Researcher: Which surface of the target does the binder cover? The target is an RNA ligase/cyclic nucleotide phosphodiesterase from leotiomyceta, possibly a single domain of it.

Its sequence is MAHSAISYSQALSARQKTSPTATPAQPQPTSIVVSKGSIRAYTKANPLDRNRKADHRPRISHDEANVYVLTLNTTPSLSNPLTALRDKHFPVHLNHTPAHLTMFHALPGSERDGIVAALEELCRNIWPFKVTTGAPFRLKRGVGISVAQGLEDAQRVHRELQQRWSGILSAQDSQSWRPHWTIQNKVDEEVVAVKTMDEVQTEFQGAEGTADGVVLFLCDKGRWRYESHFEFGRSK

The starting minibinder is SEERWRRMGDMFDSLQRGGSSDDKYDDYGNDDFEMDKEEMEMYDIAVRLYDRGPNPENLTPQERELLREIREADEELRQ

Computed backbone of the complex, before any changes:
């Protein structure tokens, strides 16, 4: 019942005065914001940032020119409102995708046939499941929204694939998955993210839909090109 | 149903075929792929409070201090 974070009155925008009428339909304000700018100064790109990029790449392939991105797909009742939040809040010159849930960021291109076979096999045995939005949370220069209902089901799908691919995953893809939609990132000033968080906490009513499959994209030099999809529960 | 998947793929392709928009990607590609450790902490806190209720006592002392510091920093930025 008490889904909403209370009181985000204390978290600022919680001027919601109330012990929430938070029903599952009006969740939110849990997220207490992360805005580390003044306490932990973020320095813009330096040699360490380049090392973080290297950790993003698949380790067993070392120098893969192409990698695959895998996303969990959801129905428009969920993806459309979240994409609308991106349209409003994501810097226009960087907003190159609709809202999405990235499961794996850099699957090695050299393993494509095995990746496709695993997805075909696994997805026949997964049924679609309900997904709802959860709490917003701050990124250093943006805002994300977590998953509430469906989180365990989504993480189970991820773990099954992660176990099958354990020998080929990047360091990032080997970690536990934190499903979320990024609706804003890379804003020029941190205060923009602070204000977006306040607005989302007070005005976004949440959304729900169904996870109905996964989508494989070829990522070439940062661009995602759709390649194939795998439906859950599809009888063929 | 295949129309839905085709539409999704077309949307991604359209947003990323903007011609000169290639210069908009940074070294990480689409930055919403990676959170650093502090951002992961805030995600975890947000999920826990949503799941268990927003009482600050659902957090460790360290998490409460982190939130207090962030709240103060955000208020300073709003000024």

Modeller: It spans several strands and their adjoining loops. The binder's first helix lies against the target's Pro98, Val215 and Trp224, its second against Phe137, Lys140 and Arg178, and its third near Arg138 and Val194. All structures and binding outcomes here are computed predictions, not measurements. Each design is compared with the parent, the best binder so far.

Researcher: What comes of changing the binder's tyrosine 50 to histidine and leucine 77 to arginine?

Modeller: Tyr50 rests on the target's Gly134, Ala135 and Ala148, and Leu77 on its Glu190 and Val191. The design matches the parent in silico and is not kept. His50 loses Ala148, while Arg77 forms a salt bridge with Glu190, so loss and gain may cancel.

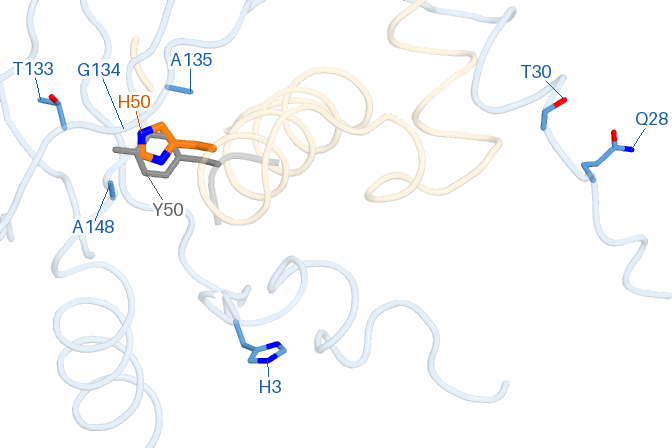
Tyrosine 50 to histidine near the target's Gly134, Ala135 and Ala148, with the old side chain gray, the new one orange and target residues blue. Throughout, dashed lines are the polar contacts of just the one model drawn; the discussion ignores those that don't recur across predictions.

Researcher: And leucine 49 to phenylalanine with alanine 73 to serine?

Modeller: Leu49 only grazes the target's Tyr8, and Ala73 has no lasting partner. Predicted binding hardly changes, so the parent stays. Phe49 merely brushes the target's Arg15 and Ser73 finds nothing, leaving both peripheral.

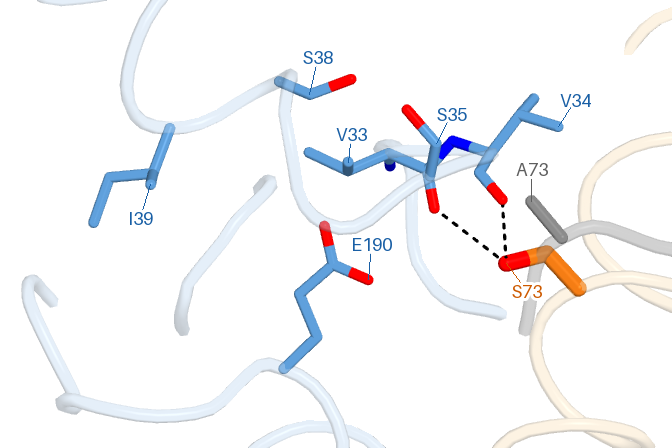
Alanine 73 to serine, with the target's Ser35, Ile39 and Glu190.

Researcher: How about phenylalanine 33 to aspartate and leucine 67 to isoleucine?

Modeller: Phe33, in the long loop, touches the target's His56; Leu67 makes no regular contact. This design ties in silico and is set aside. Asp33 hydrogen-bonds to the target's His100, Thr102 and Thr182, but the binder's Asp32 loses its bond to His100, suggesting an exchange with no net gain.

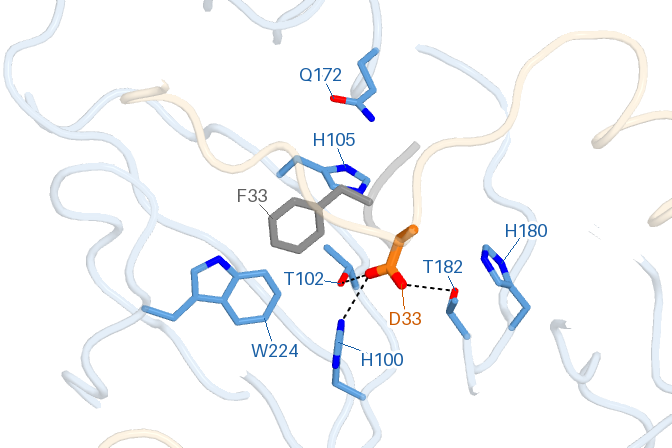
Phenylalanine 33 to aspartate, with the target's His100, Thr102 and Thr182.

Researcher: Suppose glutamate 38 and glutamate 39 both go to aspartate.

Modeller: Glu38 makes a salt bridge with the target's Lys140, while Glu39 touches Leu139 and bonds to the Lys140 backbone. The prediction is level with the parent, which remains. The shorter Asp38 loses its bridge, but Asp39 keeps the backbone bond, so that bridge seems dispensable.

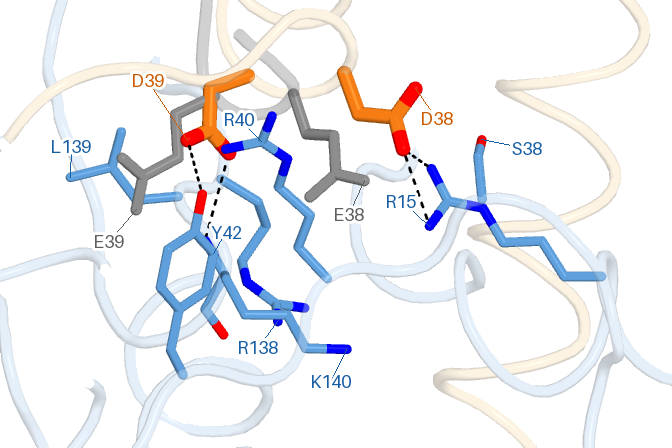
Glutamates 38 and 39 to aspartate, beside the target's Leu139 and Lys140.

Researcher: What about arginine 4 to tyrosine and leucine 15 to methionine?

Modeller: Arg4 skims the target's Asp212, and Leu15 lies on its His96, Thr97 and Pro98. The design outperforms in silico and becomes the parent. Tyr4 hydrogen-bonds to the target's Asn73 and Asp212 and leans on Pro76, while the flexible Met15 covers the same patch as leucine. Either could help, and the binder also repositions, so neither can take the credit.

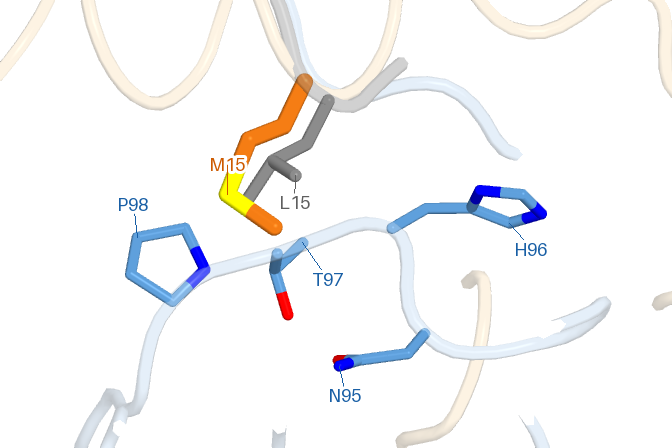
Leucine 15 to methionine, against the target's His96, Thr97 and Pro98.

Researcher: From that parent, take glutamate 34 to alanine and glutamate 65 to glutamine.

Modeller: Glu34 touches the target's Gln172, and Glu65 has no consistent partner. The design holds even in silico and is not adopted. Ala34 still reaches Gln172 and Gln65 stays unengaged, so neither charge appears necessary.

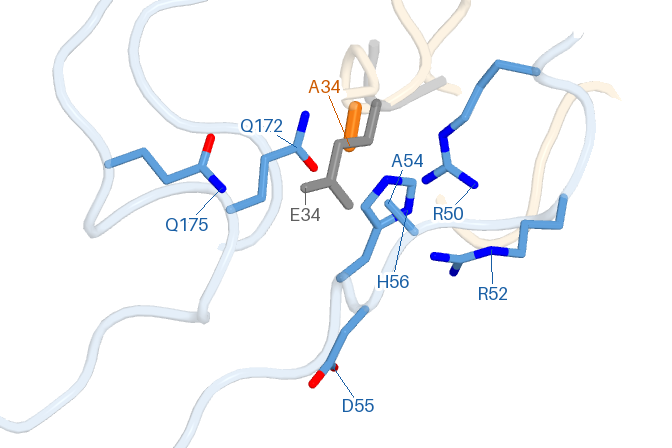
Glutamate 34 to alanine, with the target's Arg52, Gln172 and Gln175.

Researcher: What follows from methionine 15 to alanine and proline 54 to leucine?

Modeller: Met15 spans the target's His96, Thr97 and Pro98, whereas Pro54 makes no stable contact. This pair underperforms in silico and is dropped. Ala15 reaches only Thr97, plausibly because a methyl group cannot cover the patch. Leu54 gains no partner, though removing proline could also loosen its loop.

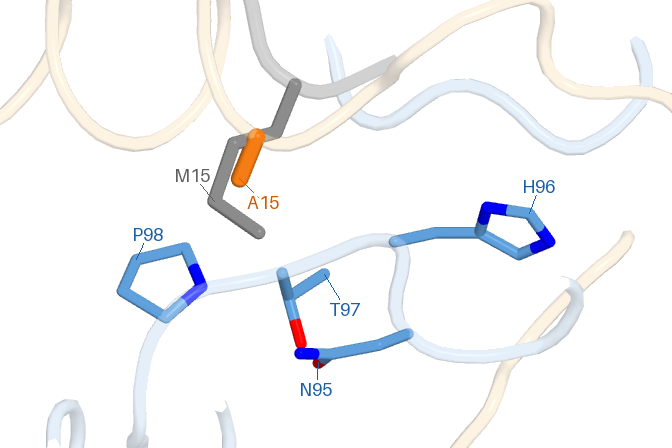
Methionine 15 to alanine, beside the target's His96, Thr97 and Pro98.

Researcher: And tyrosine 28 to asparagine with glutamate 76 to aspartate?

Modeller: Tyr28 contacts the target's Arg57, Val67 and Ala106; Glu76 brushes the stretch from its Val34 to Gly37. No clear difference is predicted, and the parent stands. Asn28 makes a backbone bond to the target's Gly222, and Asp76 loses touch. The loop apparently has alternative resting places.

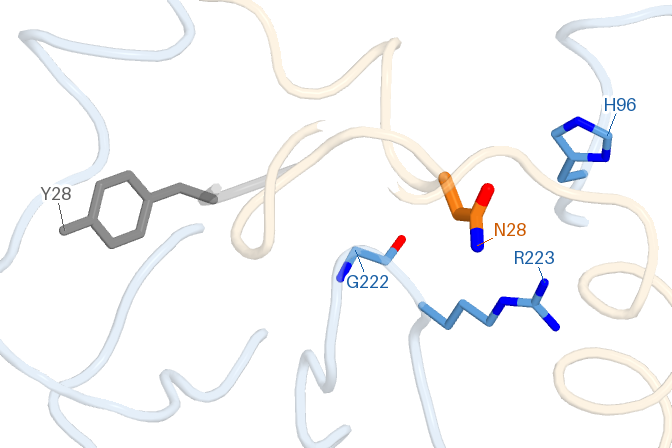
Tyrosine 28 to asparagine near the target's Gly222 and Arg223, with the old binder laid onto the new pose.

Researcher: Consider glutamine 16 to glutamate and arginine 78 to lysine.

Modeller: Gln16 sits against the target's His96, Arg223 and Trp224, bonding to the Trp224 backbone. Arg78 touches its Val194 and pairs with Asp198. In silico the design underperforms, so it is discarded. Lys78 keeps those contacts, but Glu16 has only a salt bridge with Arg223, and the binder's Met8 leaves the target's Val215 and Tyr226. The new charge may draw the first helix out of place.

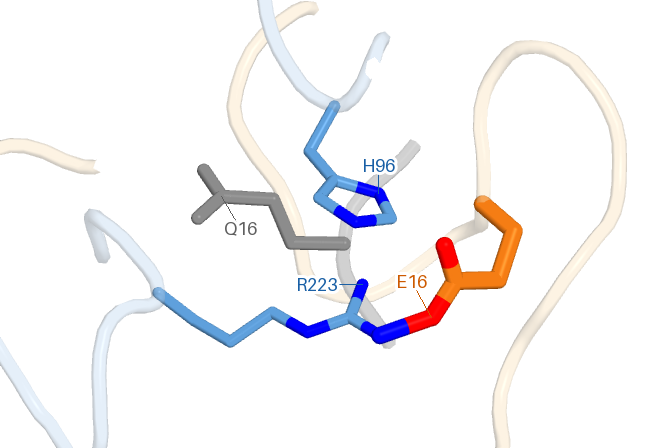
Glutamine 16 to glutamate near the target's His96 and Arg223, with the old binder laid onto the new pose.

Researcher: How do phenylalanine 12 to leucine and glutamate 76 to valine fare?

Modeller: Phe12 nestles among the target's Thr97, Pro98, His100, Phe217 and Trp224, while Glu76 is marginal. The design keeps pace in silico without replacing the parent. Leu12 only grazes the target's Tyr226, Val76 has no partner, and the binder's Tyr4 loses contacts. The modelled interface does not explain why this costs so little.

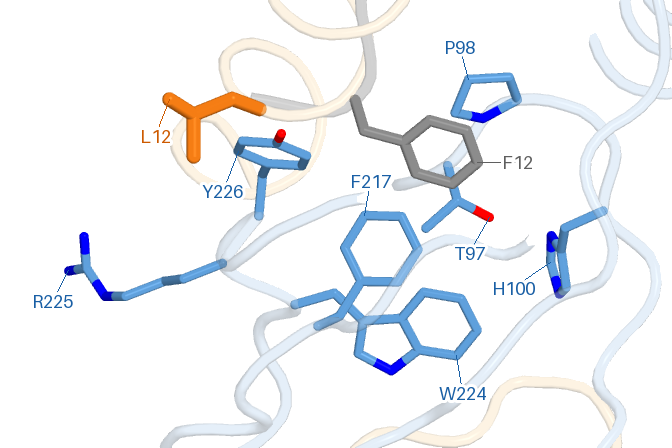
Phenylalanine 12 to leucine, with the target's Pro98, Phe217, Trp224 and Tyr226.

Researcher: What of phenylalanine 33 to valine and leucine 66 to isoleucine?

Modeller: In this parent Phe33 rests on the target's Lys186, and Leu66 has no regular partner. The result underperforms in silico and is not carried forward. Val33 just skims the target's Asn185 and Lys186, and Ile66 adds no contact. Valine offers neither the ring's reach nor aspartate's hydrogen bonds, which may matter, although isoleucine could also disturb the third helix.

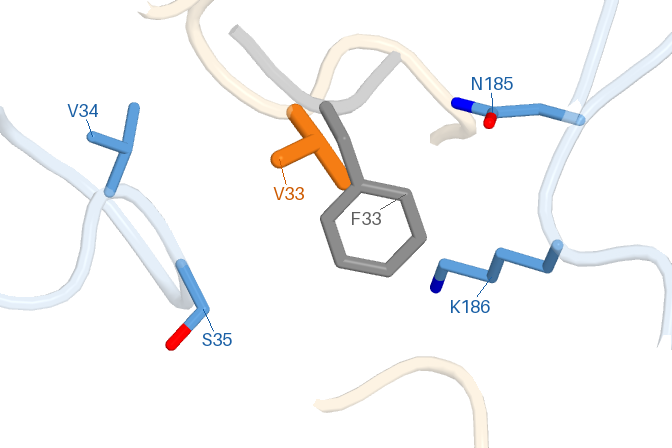
Phenylalanine 33 to valine near the target's Asn185 and Lys186, with the old binder laid onto the new pose.

Researcher: And alanine 46 to threonine with arginine 71 to leucine?

Modeller: Ala46 lightly touches the target's Ala135, Pro136 and Phe137, and Arg71 holds no lasting contact. Together the substitutions outperform the parent in silico, and both carry forward. Thr46 fits against Ala135 and Phe137 and hydrogen-bonds to the target's Tyr8, which Leu71 also meets. The binder's Leu49 gains the target's Ile6 and Ala11. A hydroxyl and added nonpolar surface probably help seat the target's N-terminal segment.

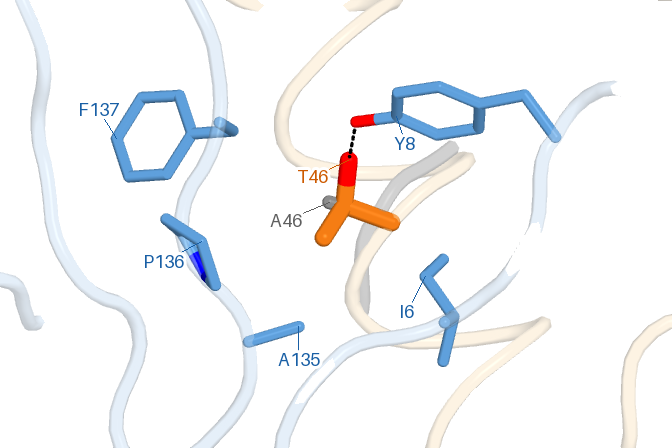
Alanine 46 to threonine, among the target's Tyr8, Ala135 and Phe137.

Researcher: On that background, what about serine 21 to glutamate and aspartate 74 to phenylalanine?

Modeller: Ser21 has no fixed partner. Asp74 forms a salt bridge with the target's Arg138 and touches Val194, close to the like-charged Glu190. The design underperforms by a wide margin in silico and is rejected. Glu21 remains unengaged, while Phe74 lies on the target's Arg138, Leu139 and Lys140, and the binder loses contacts with Gln10 and Ala11 of the target. Replacing a charge pair with a bulky ring is the likelier cause.

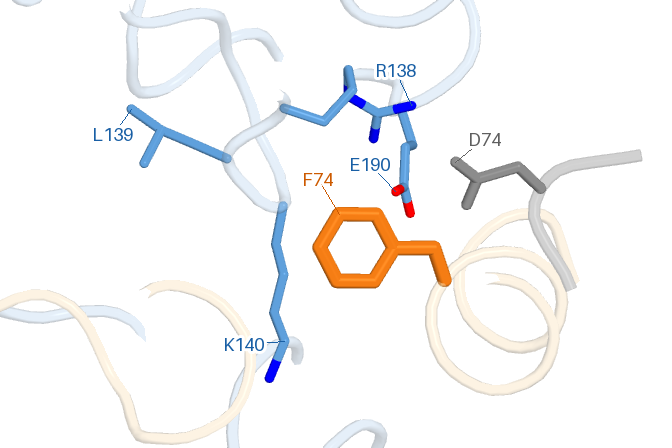
Aspartate 74 to phenylalanine near the target's Arg138, Leu139 and Lys140, with the old binder laid onto the new pose.

Researcher: Take phenylalanine 12 to tyrosine and glutamine 16 to methionine.

Modeller: Phe12 contacts the target's Thr97, Pro98, Phe217 and Trp224, and Gln16 makes backbone-involving bonds with its Arg223 and Trp224. The design draws level in silico, leaving the parent in place. Tyr12 retains Pro98 and Phe217, and Met16 covers Thr97 and Trp224. Nonpolar contact may make up for glutamine's hydrogen bonds.

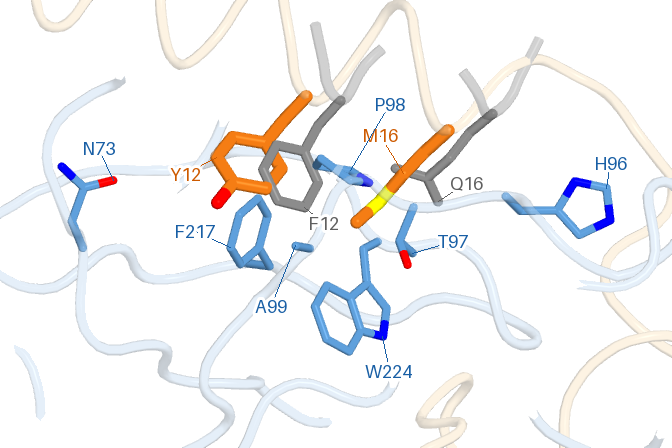
Phenylalanine 12 to tyrosine and glutamine 16 to methionine, with the target's Thr97, Pro98, Phe217 and Trp224.

Researcher: What happens with glutamate 39 to lysine and aspartate 74 to glutamate?

Modeller: Glu39 bonds to the backbone of the target's Lys140, and Asp74 pairs with its Arg138. This design underperforms in silico, so the parent is retained. Glu74 preserves the bridge, while Lys39 trades Lys140 for the target's His180. Reversing the charge beside Lys140 may be the cost, but the extra length at 74 cannot be ruled out.

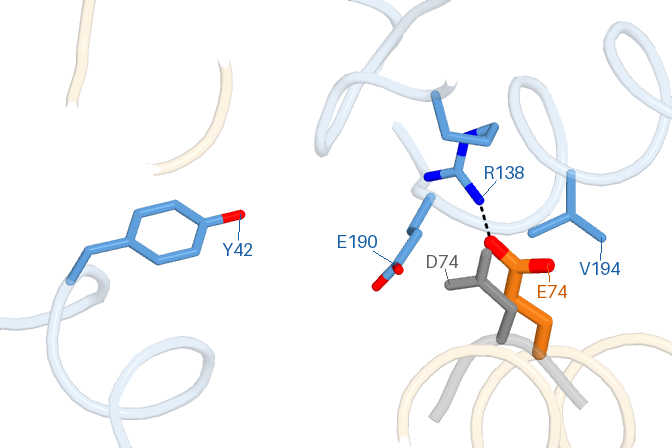
Aspartate 74 to glutamate, with the target's Arg138, Glu190 and Val194.

Researcher: And tyrosine 4 to proline with glutamate 34 to asparagine?

Modeller: Tyr4 bonds to the target's Asn73 and Asp212, and Glu34 to its Gln175 while touching Gln172. Predicted binding is essentially unchanged, as is the parent. Pro4 has no regular contact, while Asn34 keeps Gln172 and bonds through its backbone to the target's Arg52. The tyrosine's bonds therefore seem inessential in this setting.

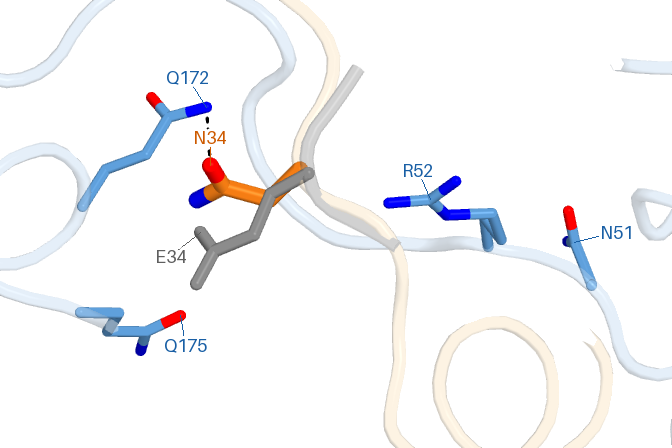
Glutamate 34 to asparagine, with the target's Arg52, Gln172 and Gln175.

Researcher: What about tyrosine 4 to aspartate and tyrosine 43 to aspartate?

Modeller: Tyr4 holds the target's Asn73, Pro76 and Asp212. Tyr43 fits among its Phe137, Ser146, Arg178 and Pro179, bonding to the Pro179 backbone. The design underperforms severely in silico and is abandoned. It has no reliable modelled placement, so new contacts cannot be read. Since proline is tolerated at 4, losing the ring at 43 is the stronger suspect, though Asp4 could also repel Asp212.

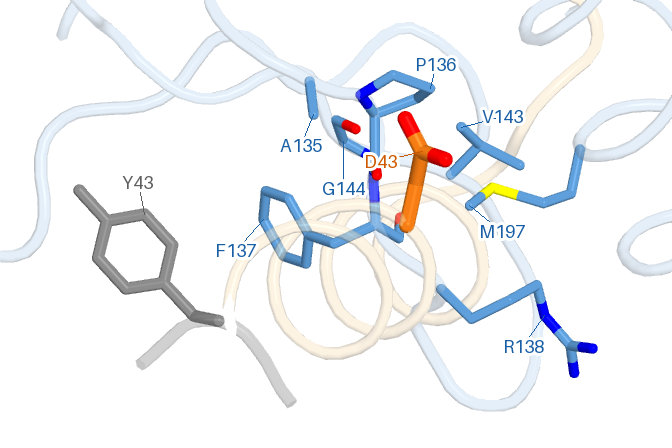
Tyrosine 43 to aspartate near the target's Pro136, Phe137 and Arg138, with the variant laid onto the earlier design's pose.

Researcher: Which design comes out best overall?

Modeller: The one combining arginine 4 to tyrosine, leucine 15 to methionine, alanine 46 to threonine and arginine 71 to leucine. It outperforms the starting binder in silico, with a confidently predicted interface.

Its sequence is SEEYWRRMGDMFDSMQRGGSSDDKYDDYGNDDFEMDKEEMEMYDITVRLYDRGPNPENLTPQERELLREILEADEELRQ

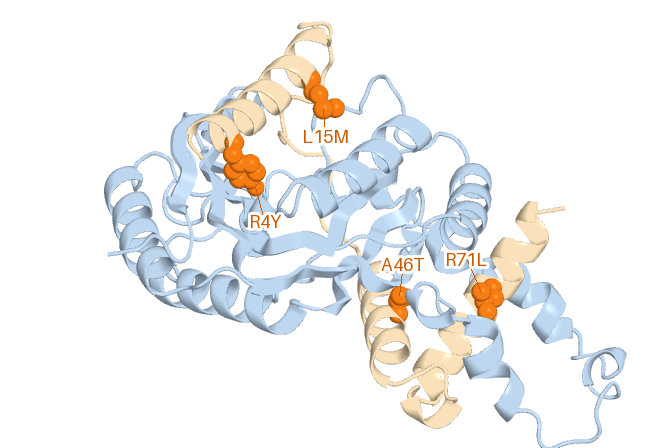
The final complex, with the target pale blue, the binder pale orange and side chains that differ from the start as orange spheres.

Researcher: So what does this target want from a binder?

Modeller: With substitutions paired, each assignment is an inference. The predictions favor a long nonpolar side chain at binder position 15 over the target's His96 to Pro98, and an uncharged one at 16 beside its Trp224. Further along, they favor tyrosine at 43 against the target's Phe137, threonine at 46 and leucine at 71 around its Tyr8, an acid at 39 near its Lys140, and aspartate at 74 facing its Arg138. The binder's Trp5 and Met35 also make broad contact, but are never varied.

Binder positions 4, 12, 28, 34 and 76 appear more forgiving. The predictions argue against alanine at 15, glutamate at 16, valine at 33 and lysine at 39, and most strongly against aspartate at 43 or a bulky ring at 74.